The target is a DUF3870 domain-containing protein from Clostridium, possibly a single domain of it: MKKDNIFITGYAKLPKGITASQLYGGEIVIGIILNRYSSRILDAECSFVTDTAKKYAKELLVNKDLNDIDEIIADVEDNYFGMAKKSFIAVLTNCYEKYRIMVDRR

The starting binder is a nanobody of 121 residues: QVQLQESGGGLVQAGGSLRLSCTYSGQTFIIIGMGWFRQAPGKERETVATIYWKRGRTQYADAVKGRFTISRDNAKDTVYLEMNSLKPEDTAVYYCASGGAGLFPELYKNWGQGTQVTVSS

Co-folded model of the target and the binder:
């Protein structure tokens, strides 16, 4: 039986020389719990080093529609000024692609 | 996998206009955004213009604002770059790209072969 809520992950490389890169082998990871039918994000966590950055990423994503990925990325571009901005966008892009491939009936 | 093919480059006088085309095919349901990028000899590849897929938000490099326009025609599976008031410094190989979004070239995974634009003074 297919559950309504699913878990997907995304991966991206971190900029050299930041502490998270040393701790996680050069990659940032995000986990997202979302409803498979509505694409609404229920929970999210990025492997950022500080709790404040993790909390900000969660708050930015929860209750958003993953299919509105362009609006999510625009919010990151406009409001996230951390060193990992590019990696954050990349990992979100990765999650979106995985979700679209999974739900496409090709 | 999204496949891309550019066309429309050429030689043009300063002040002239040119329209580039990029046809796309394949797994187009995964496209988040597409963009035009350029690389002049001895320089790094830089962003020219990008377009988000779902709602059509566009972004432009400062150097081309007001002169270039990115647009798309879903019926023809094509993204365009309208280039007006061309300057010699616009001379570069222009690339179409997908598989990413926003202004950072390194976030785009699929690239065309490029089309040369040469603006003579």
């Amino acid at each position: 039986m297919k559950k309504d809520n699913i878990f997907i992950t995304g991966y991206a490389k971190l900029p050299k020389g930041i502490t998270a890169s040393q701790l996680y082998g050069g990659e940032i990871v995000i986990g997202i719990i979302l409803n498979r039918y509505s694409s609404r994000i229920l929970d999210a966590e990025c492997s950022f080093v500080t709790d404040t950055a993790k909390k900000y990423a969660k708050e930015l994503l929860v209750n958003k529609d993953l299919n509105d990925i362009d609006e999510i990325i625009a919010d990151v571009e406009d409001n996230y000024f951390g060193m990992a901005k590019k990696s954050f966008i990349a990992v979100l892009t990765n999650c979106y692609e995985k979700y679209r491939i999974m739900v496409d009936r090709r | 996998q999204v496949q891309l093919q550019e066309s429309g480059g050429g030689l043009v006088q300063a002040g002239g206009s040119l329209r580039l085309s990029c046809t796309y095919s394949g797994q187009t349901f995964i496209i988040i955004g597409m963009g035009w990028f350029r690389q002049a000899p001895g320089k790094e590849r830089e962003t020219v213009a990008t377009i988000y897929w779902k709602r059509g938000r566009t972004q432009y490099a400062d150097a081309v604002k007001g002169r270039f326009t990115i647009s798309r025609d879903n019926a023809k599976d094509t993204v365009y770059l309208e280039m007006n008031s061309l300057k010699p410094e616009d001379t570069a190989v222009y690339y179409c790209a997908s598989g990413g979004a926003g202004l950072f070239p390194e976030l785009y995974k699929n690239w065309g072969q490029g089309t040369q634009v040469t603006v003579s003074s």

The site is mostly helical. It includes an acidic stretch (target D68, D70, E71 and E77), hydrophobic side chains such as I73, I89 and Y96, and the basic K85, K86 and R100. All three of the nanobody's binding loops, CDR1 to CDR3, reach it. Residues are numbered sequentially along each chain, not by an antibody scheme.

All structures and binding effects here are model predictions, so experiments might disagree. Each candidate is built on and compared with the current lead, the best design so far.

The first candidate is Q59L+G102Y+L107G. In CDR2, Q59 hydrogen-bonds to target E77. In CDR3, G102 grazes that same glutamate, and L107 rests against target K86, I89 and A90. Does binding go down after these mutations?

Prediction: Yes, sharply. No reliable bound arrangement emerges. Losing a hydrogen bond and the leucine's packing could both hurt, but the effects cannot be separated.

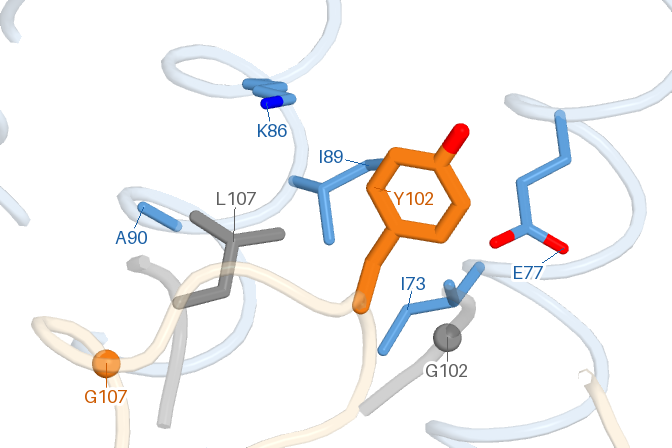
G102Y and L107G near target E77, K86 and I89, with old side chains in gray, new ones in orange and target residues in blue. The close-ups each come from a single predicted structure, whose polar contacts are dashed; a bond that most other predictions lack is treated as absent in the text.

L107I reshapes the leucine lying against target K86, I89 and A90. Would it bind any differently from the current lead?

Prediction: Yes, more strongly, and L107I is carried forward. Isoleucine keeps target K86 and I89 but leaves A90, while binder K109 gains a hydrogen bond to target T93. Moving the side chain's branch may help CDR3 settle while preserving hydrophobic contact.

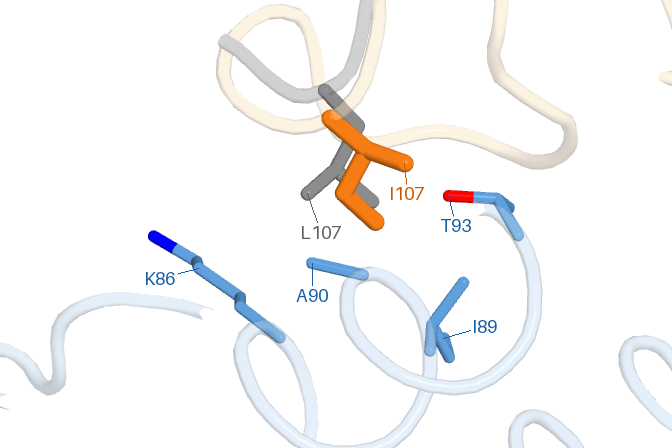
L107I beside target K86, I89, A90 and T93.

In F29N+R57K+G100E, the original F29 of CDR1 lies against target R100, I101 and D104. Binder R57 forms a salt bridge with target D78, and binder G100 skims target T93. Would this candidate lose grip?

Prediction: Yes, its grip loosens greatly, and the model cannot place it with confidence. Removing the aromatic ring or crowding in a glutamate could be responsible.

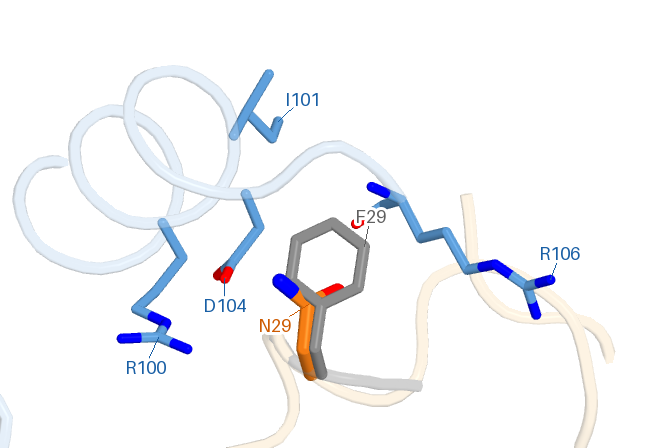
F29N, overlaid on the current lead's pose, near target R100, I101 and D104.

F104Q replaces a CDR3 ring that sits against target K85, K86 and I89. Does the binder become less sticky?

Prediction: Yes, much less. Glutamine retains only target K86, and binder R55 loses its salt bridge to target D70. Lysines have long hydrocarbon stems, which together with the isoleucine probably suit a ring better than a polar amide.

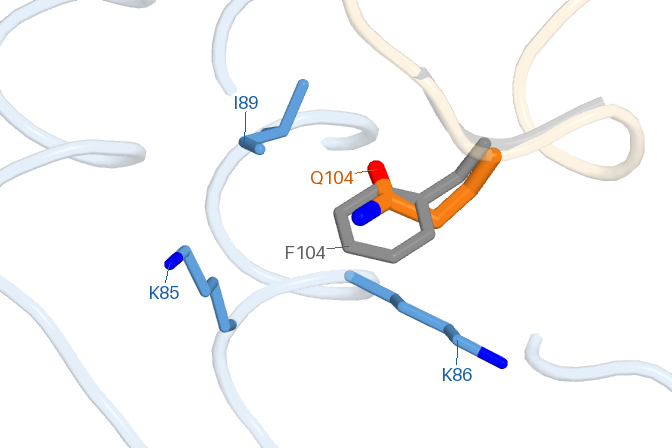
F104Q with target K85, K86 and I89.

G99N adds a side chain to a CDR3 glycine that only brushes target T93 and E97. Does it bind less well than the current lead?

Prediction: Yes, less well. Asparagine makes only glancing contact with target E97, and binder K109 loses its hydrogen bond to target T93. The loop may depend on glycine's small size or flexibility.

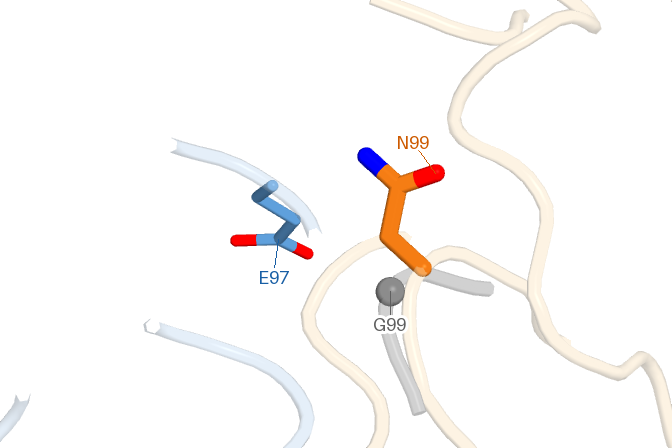
G99N beside target E97.

I30R changes a CDR1 residue in faint contact with target Y96, E97, R100 and I101. If we make it, do we lose affinity?

Prediction: Yes, affinity falls. The arginine forms a salt bridge with target E97, but binder F29 loses target D104, and binder R55 loses its bridges to target D68 and D70. The new charge pair seems to come at the expense of the fit elsewhere.

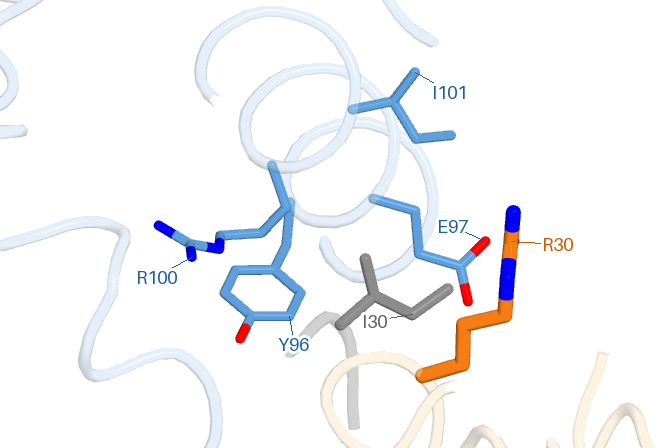
I30R among target Y96, E97, R100 and I101.

G100T+L103T puts two threonines into CDR3. Binder G100 scarcely reaches target T93, while binder L103 hydrogen-bonds to target E77 through its backbone. Does binding go down?

Prediction: No, it goes up, and both mutations join the current lead. Binder T100 packs and hydrogen-bonds with target T93. Binder T103 keeps the backbone bond to target E77 and adds packing and a side-chain hydrogen bond. Binder I32 and F104 also gain contact with target D70 and E77, respectively.

Small hydroxyl-bearing side chains plausibly suit these polar partners, though neither mutation can be credited alone. There are losses too: binder F29 leaves target I101, binder R55 drops its bridge to target D70, and binder K109 its bond to target T93.

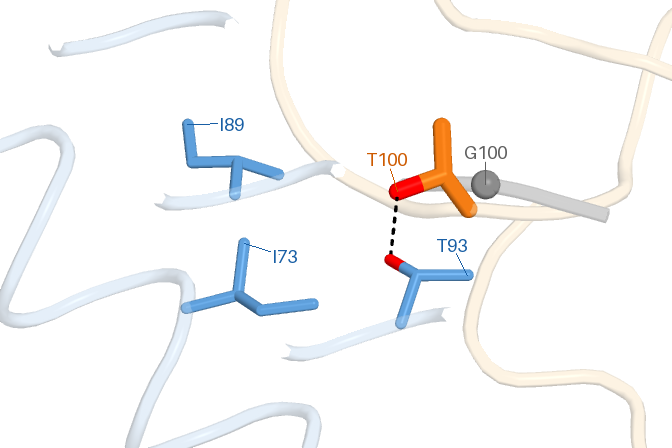
G100T near target I73, I89 and T93.

Y52D+I107G+K109Y spans two loops. Binder Y52 covers target D70, I73 and A74 and hydrogen-bonds to E77. Binder I107 meets target K86 and I89, and binder K109 pairs with target E97. Would this candidate bind any differently?

Prediction: Yes, far more weakly, with no trustworthy complex. Likely contributors include the removal of packing and a salt bridge, and a new negative charge facing the acidic stretch.

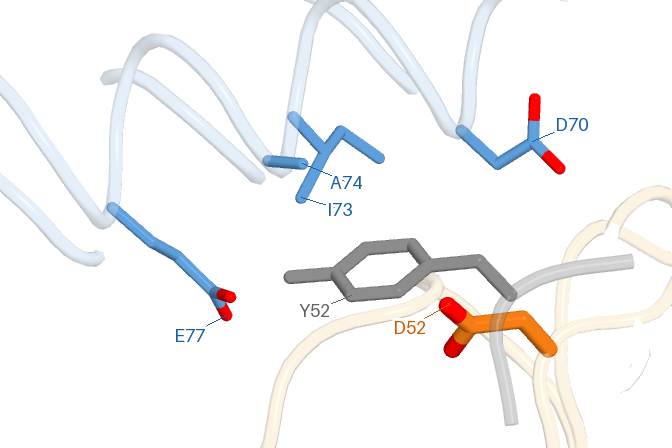
Y52D with target D70, I73, A74 and E77.

Y52L+R55S+I107L changes the same tyrosine and restores leucine beside target K86 and I89. It also replaces binder R55, which has salt bridges to target D68 and E71 and a backbone hydrogen bond to D70. Would the binder lose grip?

Prediction: No, its grip tightens, and this becomes the current lead. Binder L52 nestles against target D70 and E71. Binder S55 keeps the backbone bond and hydrogen-bonds to target E71, while binder L107 holds the same partners as the isoleucine.

Nearby, binder W53 gains a backbone bond to target D70, binder R57 switches from target D78 to E71, and binder Q59 releases target E77. Binder F29 also regains target I101. Smaller side chains may let CDR2 fit the acidic stretch more closely, although no mutation's share is isolated.

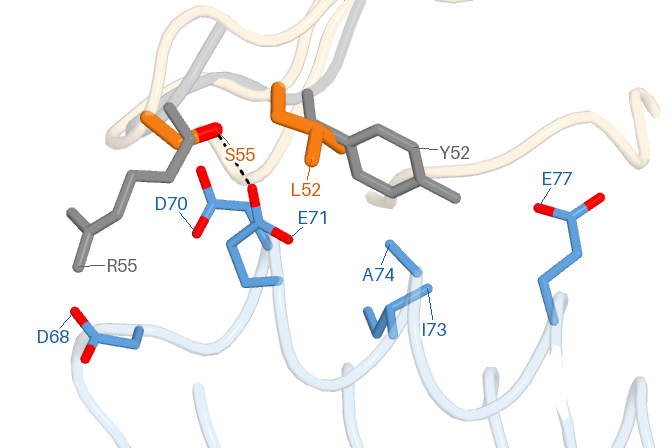
Y52L and R55S near target D68, D70, E71 and E77.

F29P+S55T+L107F alters all three loops. Binder F29 contacts target R100, I101 and D104, binder S55 bonds to target D70 and E71, and binder L107 leans on target K86 and I89. Is this candidate less sticky?

Prediction: Yes, much less, and its placement is uncertain. Proline removes a ring and constrains the backbone, while the other mutations add bulk. Any of these could spoil the fit.

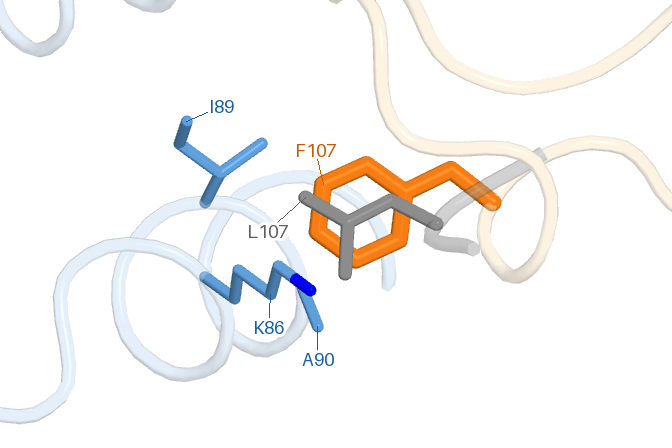
L107F beside target K86, I89 and A90.

E106D+L107R changes neighbors in CDR3. Binder E106 forms a salt bridge with target K86, and binder L107 touches both that lysine and target I89. Does the candidate bind less well?

Prediction: Yes, far less well, without a dependable docked structure. Aspartate may be too short for the salt bridge, and arginine may be repelled by the lysine.

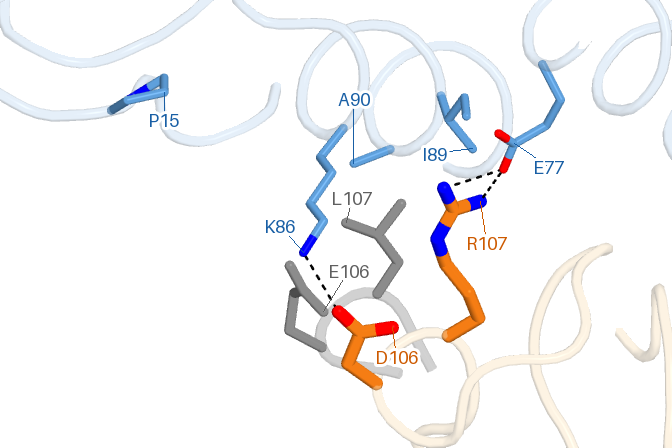
E106D and L107R near target E77, K86, I89 and A90.

F29Y+K54V adds a hydroxyl to the ring lying on target R100, I101 and D104. It also replaces binder K54, which pairs with target D68 and bonds to D70 through its backbone. Do we lose affinity?

Prediction: Yes, affinity falls. The tyrosine gains a backbone hydrogen bond to target Y96 but loses I101. The valine keeps the backbone bond and packs against target D70, while binder L52 loses target E71. The missing salt bridge and lost packing may together outweigh the gains.

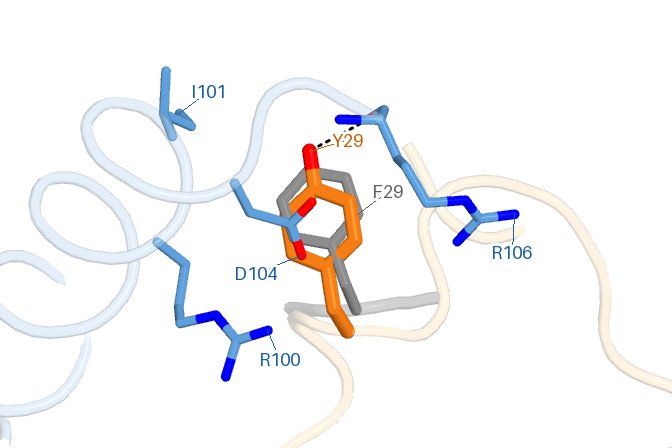
F29Y with target R100, I101 and D104.

L107D puts an acid where leucine rests on target K86 and I89. Does binding go down?

Prediction: Yes, steeply, and the model finds no convincing way to seat the binder. Even with a lysine nearby, this position apparently needs hydrophobic packing more than an opposite charge.

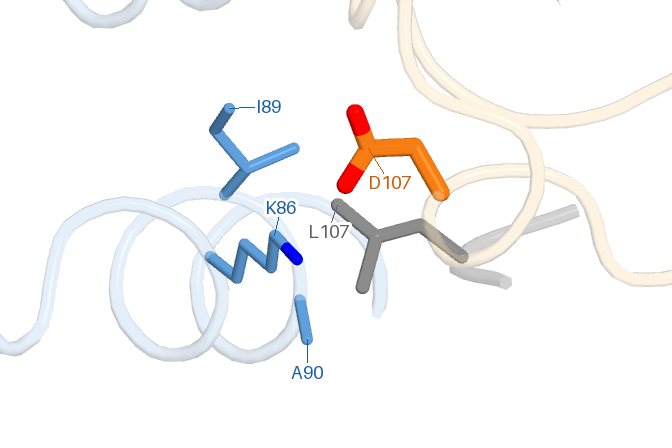
L107D, overlaid on the current lead's pose, beside target K86, I89 and A90.

G99S+A101G+E106T lies wholly within CDR3. Binder G99 grazes target T93 and E97, binder A101 sits against target I73, and binder E106 pairs with target K86. Would the candidate lose grip?

Prediction: Yes, a great deal, leaving no reliable pose to inspect. The loss of alanine's methyl group, the salt bridge or glycine's freedom at position 99 could each contribute.

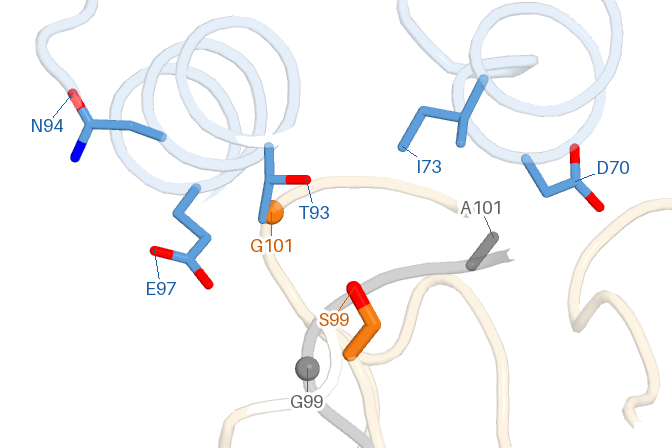
G99S and A101G, overlaid on the current lead's pose, near target I73, T93 and E97.

R57Y+F104M replaces the arginine paired with target E71 and the ring touching target E77, K85, K86 and I89. Would it bind any differently?

Prediction: Yes, far more weakly, with the bound arrangement unresolved. This fits the earlier suggestion that binder position 104 needs its ring, but losing the arginine's charge may matter too.

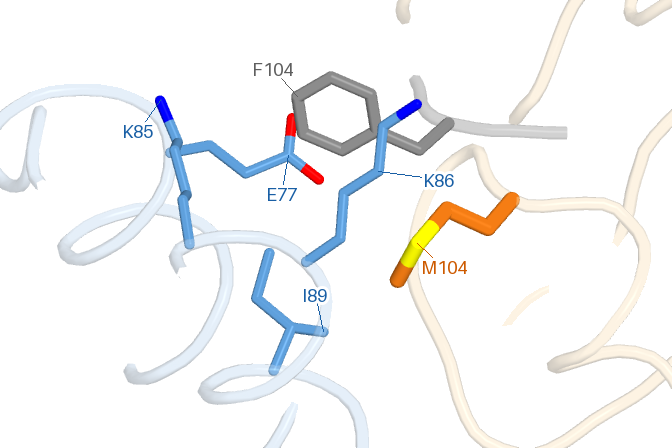
F104M among target E77, K85, K86 and I89.

L107M offers target K86 and I89 an unbranched hydrophobic side chain in place of leucine. Does the binder become less sticky?

Prediction: Yes, much less. Methionine reaches the same partners, but binder F104 loses target I89 and binder L52 loses target E71, while binder R57 gains a bridge to target D78. A compact, branched shape may support the surrounding packing, though these contacts only partly explain so large a drop.

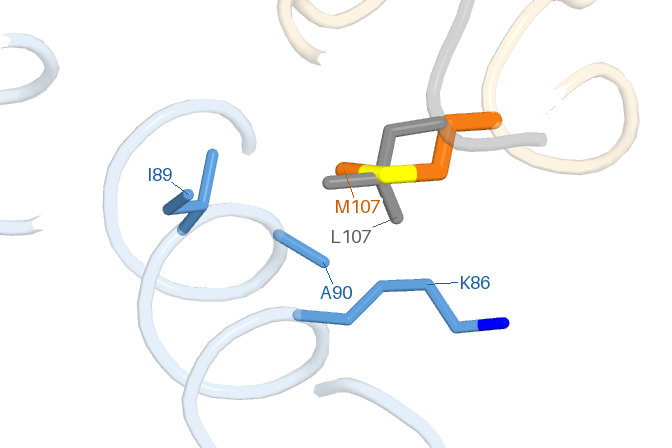
L107M beside target K86, I89 and A90.

L52Y+T100H returns tyrosine to where leucine meets target D70 and E71, and replaces the threonine hydrogen-bonded to target T93. Does it bind less well than the current lead?

Prediction: Yes, far less well. The tyrosine contacts target D70, I73 and A74, and the histidine bonds to target T93 while touching I89. Binder R57 adds contacts with target A74 and D78. These contacts do not explain the decline, although the larger rings might strain the fit.

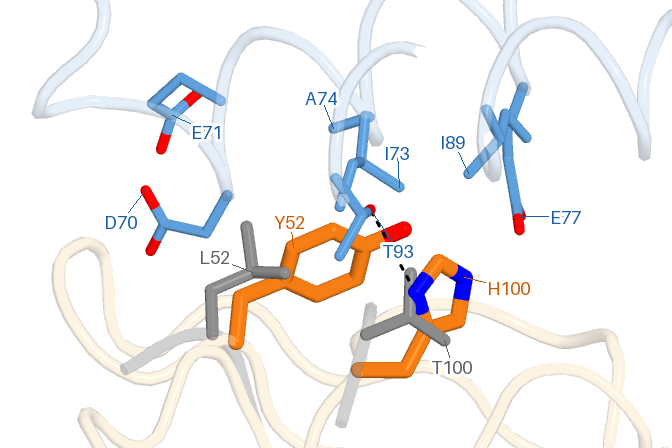
L52Y and T100H near target D70, I73, A74, I89 and T93.

In I32L+T103I+L107G, the original I32 of CDR1 lies among target I69, D70, T93 and Y96. Binder T103 hydrogen-bonds to target E77, and binder L107 touches target K86 and I89. Do we lose affinity?

Prediction: Yes, heavily, and no credible complex results. Losing the threonine's hydroxyl and the leucine's side chain could be enough, so this says little about I32L alone.

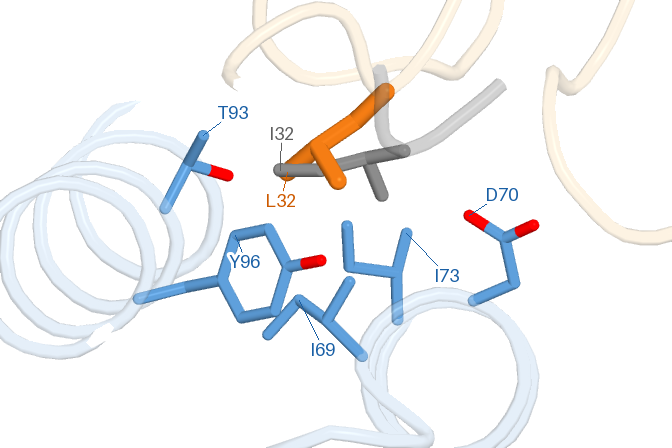
I32L among target I69, D70, T93 and Y96.

G99W puts the largest side chain where glycine lightly touches target T93 and E97. Does binding go down?

Prediction: Yes, it goes down. Tryptophan reaches target I73, I89 and T93, but the binder shifts. Binder I30 now lies against target Y96, E97 and R100, while binder F29 loses target R100, I101 and D104. As with asparagine, making room here seems to cost contacts elsewhere.

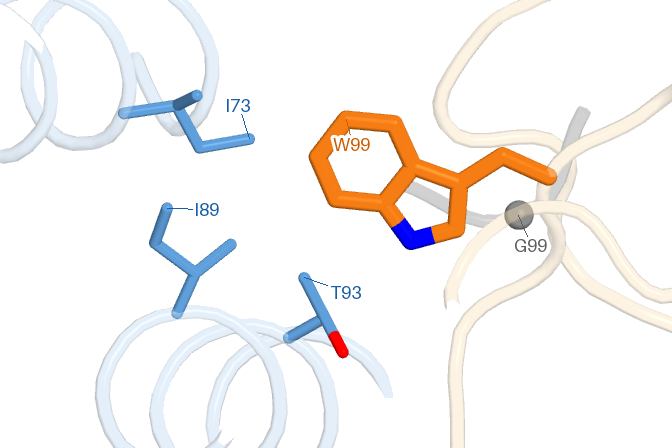
G99W near target I73, I89 and T93.

The best design overall is Y52L+R55S+G100T+L103T, with position 107 back at its original leucine. It is predicted to bind far better than the starting nanobody, through a confidently modelled interface.

Its sequence is: QVQLQESGGGLVQAGGSLRLSCTYSGQTFIIIGMGWFRQAPGKERETVATILWKSGRTQYADAVKGRFTISRDNAKDTVYLEMNSLKPEDTAVYYCASGTAGTFPELYKNWGQGTQVTVSS

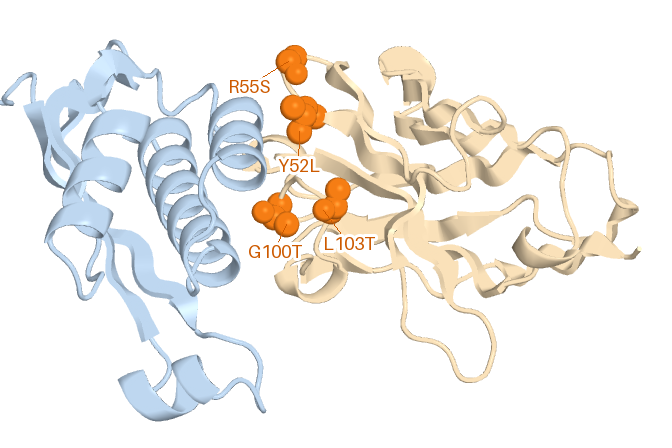
The whole final complex, with the target in pale blue, the binder in pale orange and side chains that differ from the start as orange spheres.

Against the target's acidic stretch, the predictions favor a compact CDR2, with L52 and S55 meeting target E71 and the backbone of binder residues 53 to 55 bonding to target D70. Binder K54 and R57 supply positive charges for target D68 and E71. In CDR3, the favored pair of threonines at 100 and 103 hydrogen-bonds to target T93 and E77, while binder E106 and K109 complement target K86 and E97.

The clearest single-mutation evidence concerns the surface around target K86 and I89, where the predictions favor phenylalanine at binder position 104 and a branched hydrophobic residue, leucine or isoleucine, at 107. Binder F29, I32 and A101 provide further hydrophobic packing, though they are only ever changed alongside other residues.

The predictions argue against replacing binder G99, putting arginine at 30 or glutamine at 104, and using aspartate or methionine at 107. On this target, they favor new contacts that leave the main hydrophobic packing largely in place.